The target was an RNA polymerase sigma-70 region 2 domain-containing protein from Mucilaginibacter.

Target sequence: MKIYPAGTRISDADLCPLIRCDEKKGAGMLYDAYANFLFLNIMRKVQNRELAERLLEETFKKVWHSIPDYKINKERIYTWMKAIADDLAKHALSQLNK

Starting nanobody, numbered sequentially along the chain: QVKLEESGGGSVQTGGSLRLTCAASGRSISGAIAGWFRQAPGKEREFVSGISSDGSKTGYADSVKGRFTISRDNAKNTVDLQMNSLKPEDTAIYYCAAIIYRRGGGYGIIYFYWGQGTQVTVSS

Folding the sequences together gives this model.
Amino acid sequence: MKIYPAGTRISDADLCPLIRCDEKKGAGMLYDAYANFLFLNIMRKVQNRELAERLLEETFKKVWHSIPDYKINKERIYTWMKAIADDLAKHALSQLNK
Amino acid sequence: QVKLEESGGGSVQTGGSLRLTCAASGRSISGAIAGWFRQAPGKEREFVSGISSDGSKTGYADSVKGRFTISRDNAKNTVDLQMNSLKPEDTAIYYCAAIIYRRGGGYGIIYFYWGQGTQVTVSS
């Protein structure tokens, strides 16, 4: 259960500018909040735990380097991170077909 | 629980200065990413400035860069916003915000705390 103080719902517009001010702590916060959901999504696609773990790591590396490019008005931050993970998984699976 | 209280708001003329202070109570925010947002009448809330948990890095909205300075004092559990060269466009309610991460029940939760806001009015 996520708890939002003062009854205020967190918007991505409020979250992203602040976490960019502290790259290390912000990256850790995103990881701890979203890694399990992203891992399960990746596992469903690749069905290989070791590959999914590596893809999860690559996903968060790309997320952090790409967060200045995240466009709040286009999508929620989880959906944006999931798109990065999906792209990496698609690429990895295409390499395995060779 | 963390409570954030803003102070230092008021009315000034164009070109004037104000210093806002956000005092946190209940729990230390020394490990938090903190910042200031503002909301003008009829507009959406917008980011003004942010500061890393140890104070070493800062960020500013383009509209305030060069005029506003954010700082923090972790020993006093405060975050300040020095506002110089104020313009009528800076008129808004200013809100302090802090992001705290906590582990509970075997998973982490991001807590976003807001103050109640302090009014800043800049007359022409």
């Amino acid at each position: 259960m996520k708890i939002y103080p003062a009854g205020t719902r967190i918007s991505d517009a409020d979250l992203c500018p602040l976490i960019r001010c502290d790259e290390k702590k912000g990256a850790g916060m995103l990881y701890d909040a979203y890694a399990n959901f992203l891992f399960l999504n990746i596992m469903r696609k690749v069905q290989n735990r070791e590959l999914a773990e590596r893809l999860l790591e690559e996903t968060f590396k790309k997320v952090w380097h790409s967060i200045p490019d995240y466009k709040i008005n286009k999508e929620r931050i989880y959906t944006w991170m999931k798109a990065i993970a999906d792209d990496l998984a698609k690429h990895a699976l295409s390499q395995l077909n060779k | 629980q963390v409570k954030l209280e803003e102070s230092g708001g008021g009315s000034v003329q164009t070109g004037g200065s104000l210093r806002l202070t956000c005092a946190a109570s209940g729990r230390s925010i020394s490990g938090a990413i903190a910042g200031w947002f503002r909301q003008a009448p009829g507009k959406e809330r917008e980011f003004v400035s942010g500061i890393s948990s140890d104070g070493s890095k800062t960020g500013y909205a383009d509209s305030v860069k060069g005029r506003f300075t954010i700082s923090r004092d972790n020993a006093k559990n405060t975050v300040d916003l020095q506002m110089n060269s104020l313009k009528p466009e800076d008129t808004a309610i200013y809100y302090c915000a802090a992001i705290i991460y906590r582990r509970g029940g075997g998973y982490g939760i991001i807590y976003f705390y807001w103050g109640q806001g302090t009014q800043v009015t800049v007359s022409s």

All structures and binding effects described here came from computation, not experiment.

The first variant made the replacement Y101F in the binder's CDR3, where the tyrosine lay against target M29 and D32 and hydrogen-bonded to D32. Predicted affinity fell, and the starting design remained the running best. The model could not place the variant reliably. Phenylalanine lacks only the hydroxyl, so that polar group probably helped beside the acidic D32.

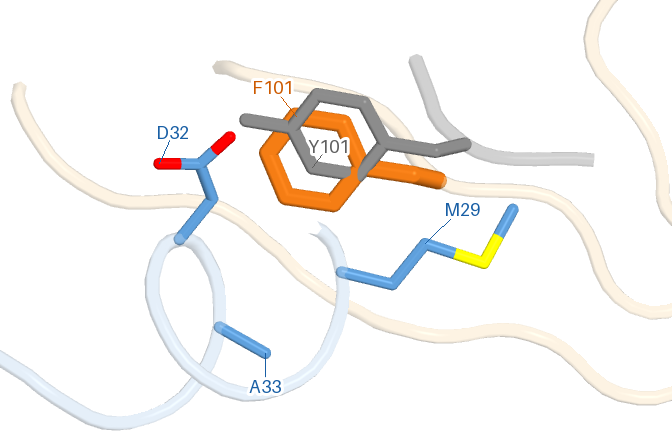
Y101F near target M29, D32 and A33, with the old side chain gray, the new one orange and target residues blue. Throughout, dashed lines are the polar contacts of just the one model drawn; a bond that most other predictions lack is treated as absent in the text.

In CDR2, S52G removed a serine side chain that rested on target D22. This was predicted to improve binding, and the variant became the running best. G52 formed a backbone-to-backbone hydrogen bond with target C21, suggesting that the smaller, more flexible residue let the two main chains meet.

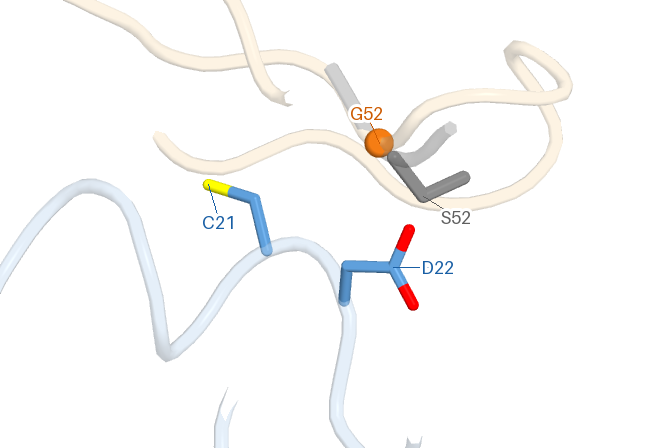
S52G beside target C21 and D22.

Next door, S53T added a methyl group to a serine that touched target K25 and hydrogen-bonded to D22 through both backbone and side chain. By the model, this variant was less likely to bind, and it was dropped. Threonine kept those contacts, but the binder shifted. Although its F47 and K57 gained packing, G52 lost the bond to target C21 and K57 lost a salt bridge to target E23. The branched side chain may have been awkward here.

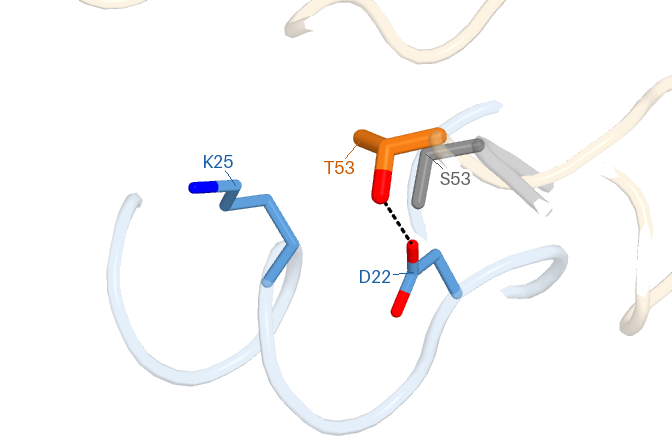
S53T with target D22 and K25.

R103I put a hydrophobic residue in place of a CDR3 arginine that formed a salt bridge with target D32. Predicted affinity dropped, so the arginine stayed. Isoleucine found no lasting contact, and a new backbone hydrogen bond from binder G31 to target K25 apparently did not make up for the lost charge pair.

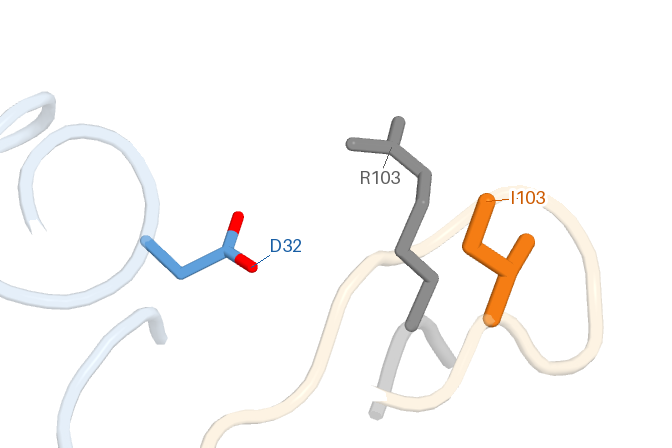
R103I and target D32.

One variant combined K57Y in CDR2 with Y111S in CDR3. The lysine had touched target C21 and paired with E23, while the tyrosine had rested on target P5. Together the replacements were predicted to impair binding severely, and neither was kept. No dependable binding arrangement emerged. Losing the charge, the aromatic packing or both could have been responsible.

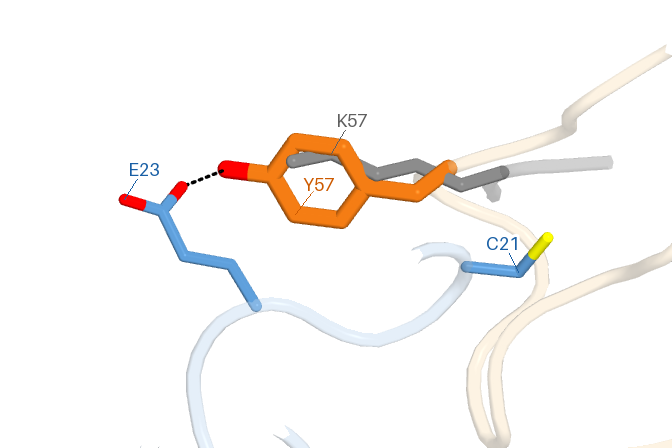
K57Y beside target C21 and E23.

Another pair joined G31D in CDR1 with Y107F in CDR3. The glycine only grazed target K25, and the tyrosine had no consistent contact. Predicted affinity rose, and both replacements entered the running best. D31 still only grazed K25, while F107 brushed target D32. A negative charge near the lysine may have helped, but such faint contacts did not explain the gain or show which replacement produced it.

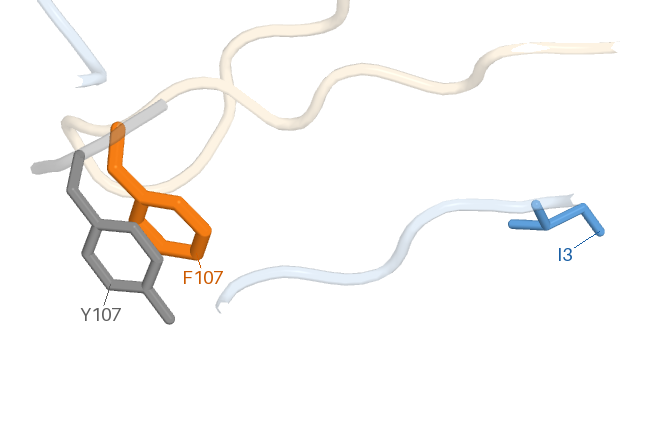
Y107F with target I3.

I99L changed the branching of a CDR3 side chain that sat against target L18 and M29. The variant was less likely to bind, by the model, and was set aside. Leucine kept both neighbours and also reached target L15, but binder Y101 lost a hydrogen bond to the backbone of target G28. Isoleucine's shape may have supported the loop better, despite leucine's extra contact.

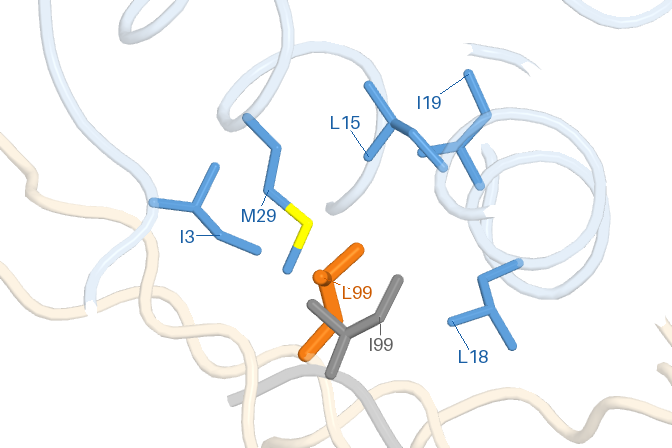
I99L among target I3, L15, L18, I19 and M29.

Further along CDR3, I110L was paired with Y113M. The isoleucine lay on target M29, and the tyrosine just reached target M1. The pair was predicted to impair binding and was discarded. L110 added contact with target A33, while M113 had no persistent partner. The binder moved, losing the salt bridge from its R45 to target D14, the bond from G52 to target C21 and the packing of S53 on target K25. Those losses probably outweighed the gain, though neither replacement could be singled out.

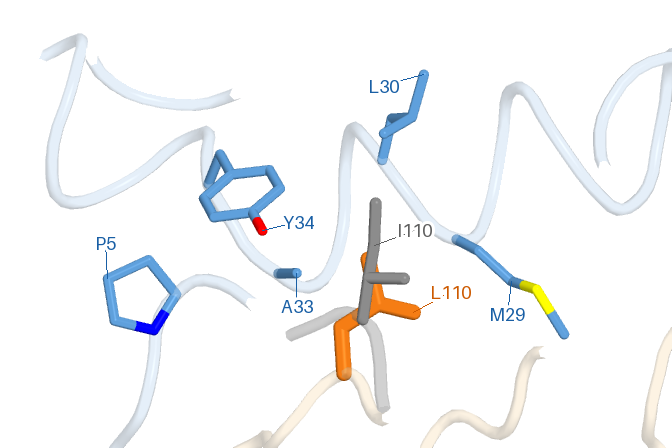
I110L near target P5, M29, L30, A33 and Y34, with the old binder laid onto the new pose.

G52S restored the original CDR2 serine in place of the glycine whose backbone bonded to target C21. Predicted affinity fell, and glycine was retained. Serine again leaned on target D22 without the C21 bond. Binder I109 gained contact with target K2, but Y101 lost its hold on target G28. The comparison again suggested that a side chain here obstructed close backbone approach.

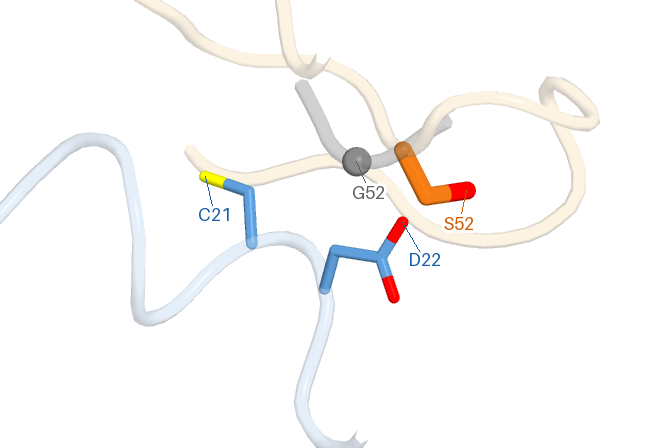
G52S beside target C21 and D22.

K57W placed a large aromatic ring in CDR2, where the lysine of the running best lay against target C21. By the model, the variant was far less likely to bind, and it was rejected. Tryptophan touched both C21 and E23 on the target, so contact alone was not enough. As with the variant containing K57Y, the likely problem included removing a flexible, positive side chain near an acidic patch.

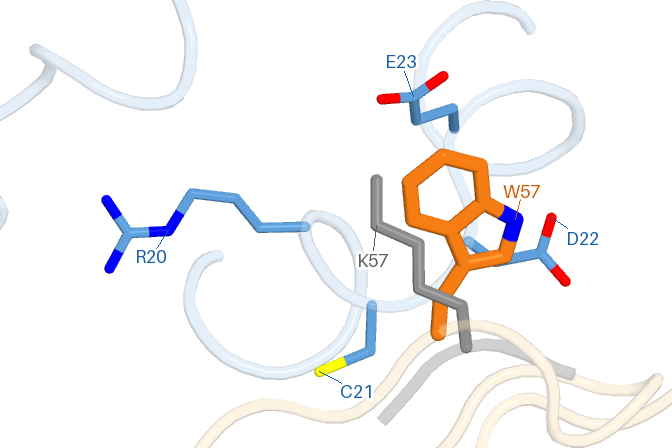
K57W with target R20, C21, D22 and E23.

S53T was then tried on the running best that included D31 and F107, with the serine still bonded to target D22 and touching K25. It was again predicted to impair binding and was not kept. Threonine preserved the local contacts, but binder I33 lost touch with target K25 and Y101 lost its bond to target G28. In both backgrounds, the extra methyl seemed to disturb contacts elsewhere.

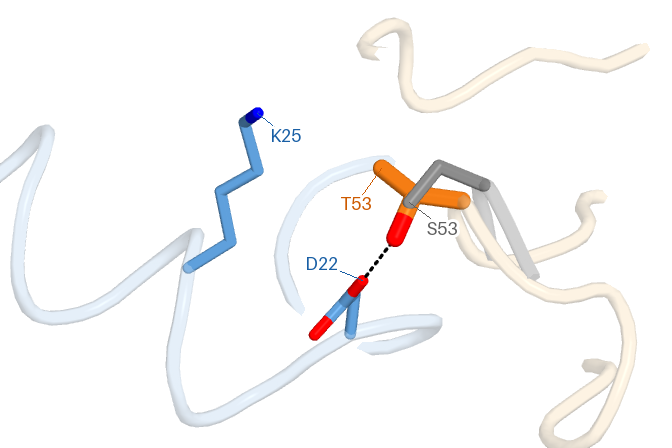
S53T next to target D22 and K25.

I33N and F112N together made hydrophobic positions polar. In CDR1, I33 had nestled among target L18, I19, D22, K25 and M29; in CDR3, F112 had contacted target Y4, I10, D14 and L18. Predicted affinity fell sharply, leaving the running best unchanged. The model found no convincing complex. Amides probably suited these largely nonpolar surroundings poorly, but the individual effects remained unknown.

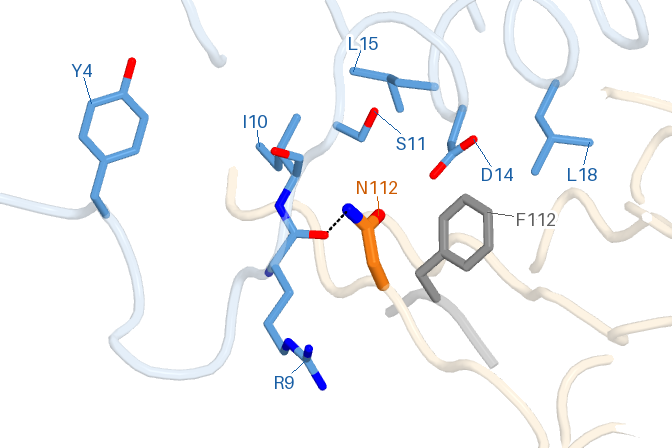
F112N among target Y4, R9, I10, S11, D14, L15 and L18.

S53W introduced much more bulk at the CDR2 serine that bonded to target D22 and touched K25. This was predicted to impair binding greatly, so serine stayed. The variant had no reliable placement on the target. Taken with the threonine results, this suggested a tight site suited to a small hydrogen-bonding residue.

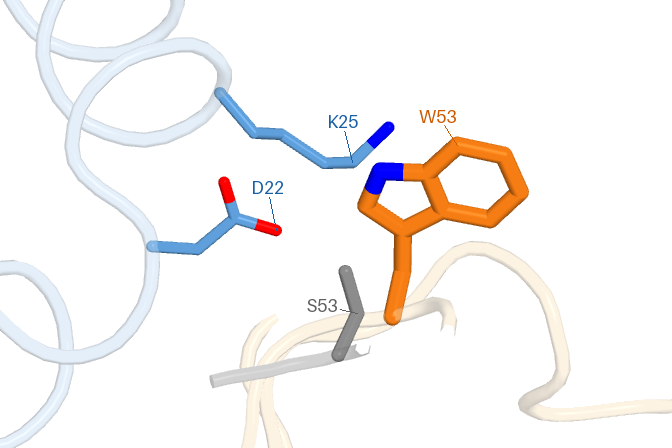
S53W with target D22 and K25.

D31F was combined with F112Y, replacing the binder aspartate that skimmed target K25 and adding a hydroxyl to the ring against target Y4, I10, D14 and L18. The variant was much less likely to bind, by the model, and was abandoned. Its position on the target was uncertain. Crowding at 112 or the switch from charge to bulk at 31 could each have contributed.

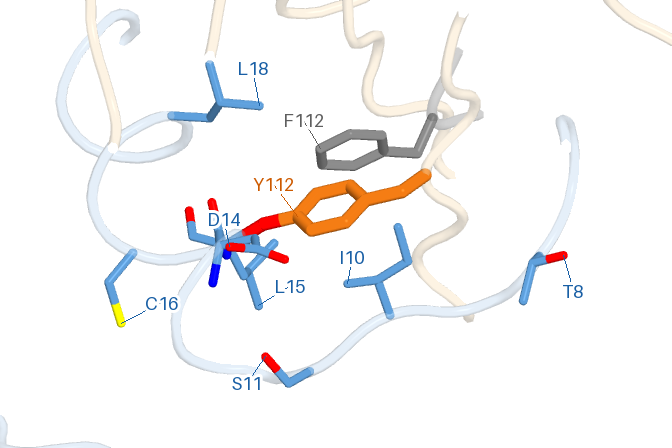
F112Y near target T8, I10, S11, D14, L15, C16 and L18.

G50I added a branched side chain to a CDR2 glycine that lightly touched target L18 and C21. Predicted affinity dropped steeply, and glycine was kept. No trustworthy complex was obtained, plausibly because the gap was too narrow for isoleucine.

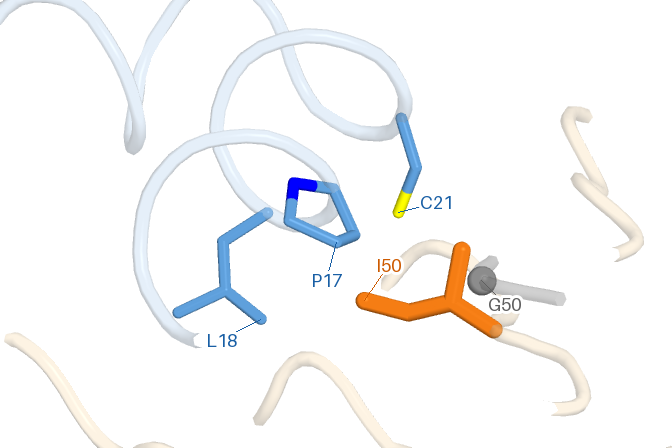
G50I beside target P17, L18 and C21.

F112A removed the CDR3 ring that contacted target Y4, I10, D14 and L18. It was predicted to improve binding greatly and became the running best. Alanine still touched I10, and its backbone hydrogen-bonded to that of target T8. As the binder shifted, its K3 met target P5, K57 bonded to the backbone of target R20, and G106 made a main-chain bond with target D32. The bonds from G52 to target C21 and Y101 to target G28 disappeared, as did the salt bridge from R103 to target D32. A small nonpolar residue, unlike tyrosine or asparagine, may have let CDR3 settle closer, making earlier helpful contacts dispensable.

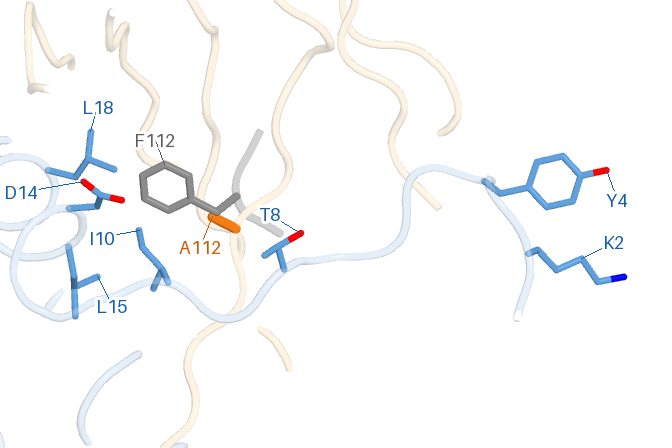
F112A with target K2, Y4, T8, I10, D14, L15 and L18.

The best design overall carried G31D, S52G, Y107F and F112A. It had a confidently modelled interface and was far more likely to bind than the starting nanobody, by the model.

Final sequence: QVKLEESGGGSVQTGGSLRLTCAASGRSISDAIAGWFRQAPGKEREFVSGIGSDGSKTGYADSVKGRFTISRDNAKNTVDLQMNSLKPEDTAIYYCAAIIYRRGGGFGIIYAYWGQGTQVTVSS

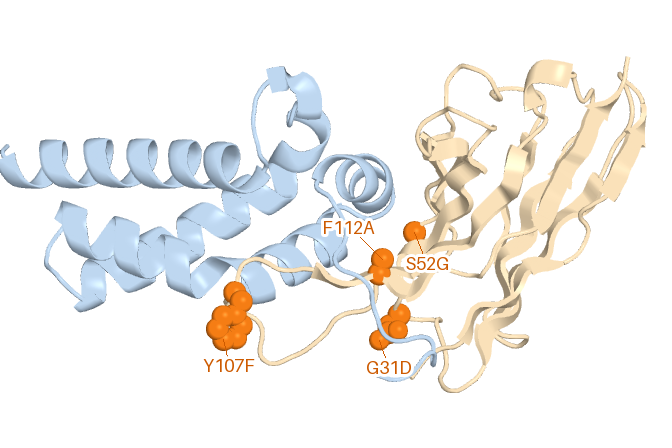
The final complex, with the target pale blue, the binder pale orange and side chains that differ from the start as orange spheres.

For this target, the predictions favored hydrophobic cover over the helical surface around L15, L18, I19 and M29, supplied by binder I33, I99 and I110, with framework F37 and F47 against target L18 and P17. Around it, binder R45 paired with target D14, K57 with target E23, and the small hydroxyl-bearing S53 bonded to target D22. Glycine was preferred at binder positions 50 and 52. Y101 and R103 were favored near target D32, although both were tested only before the shift that accompanied F112A.

The predictions also favored alanine at 112 and a CDR3 whose backbone lay close to the target: binder residues 104 to 108 hydrogen-bonded along target D32 to Y34, while I110 and A112 paired with the main chain of target I10 and T8. They argued against bulk at binder positions 50, 52 and 53, aromatics at 57 and, tentatively, polar side chains at 33 and 112. Extra side-chain contact was no guarantee of higher predicted affinity, and the largest predicted gain came from removing a ring.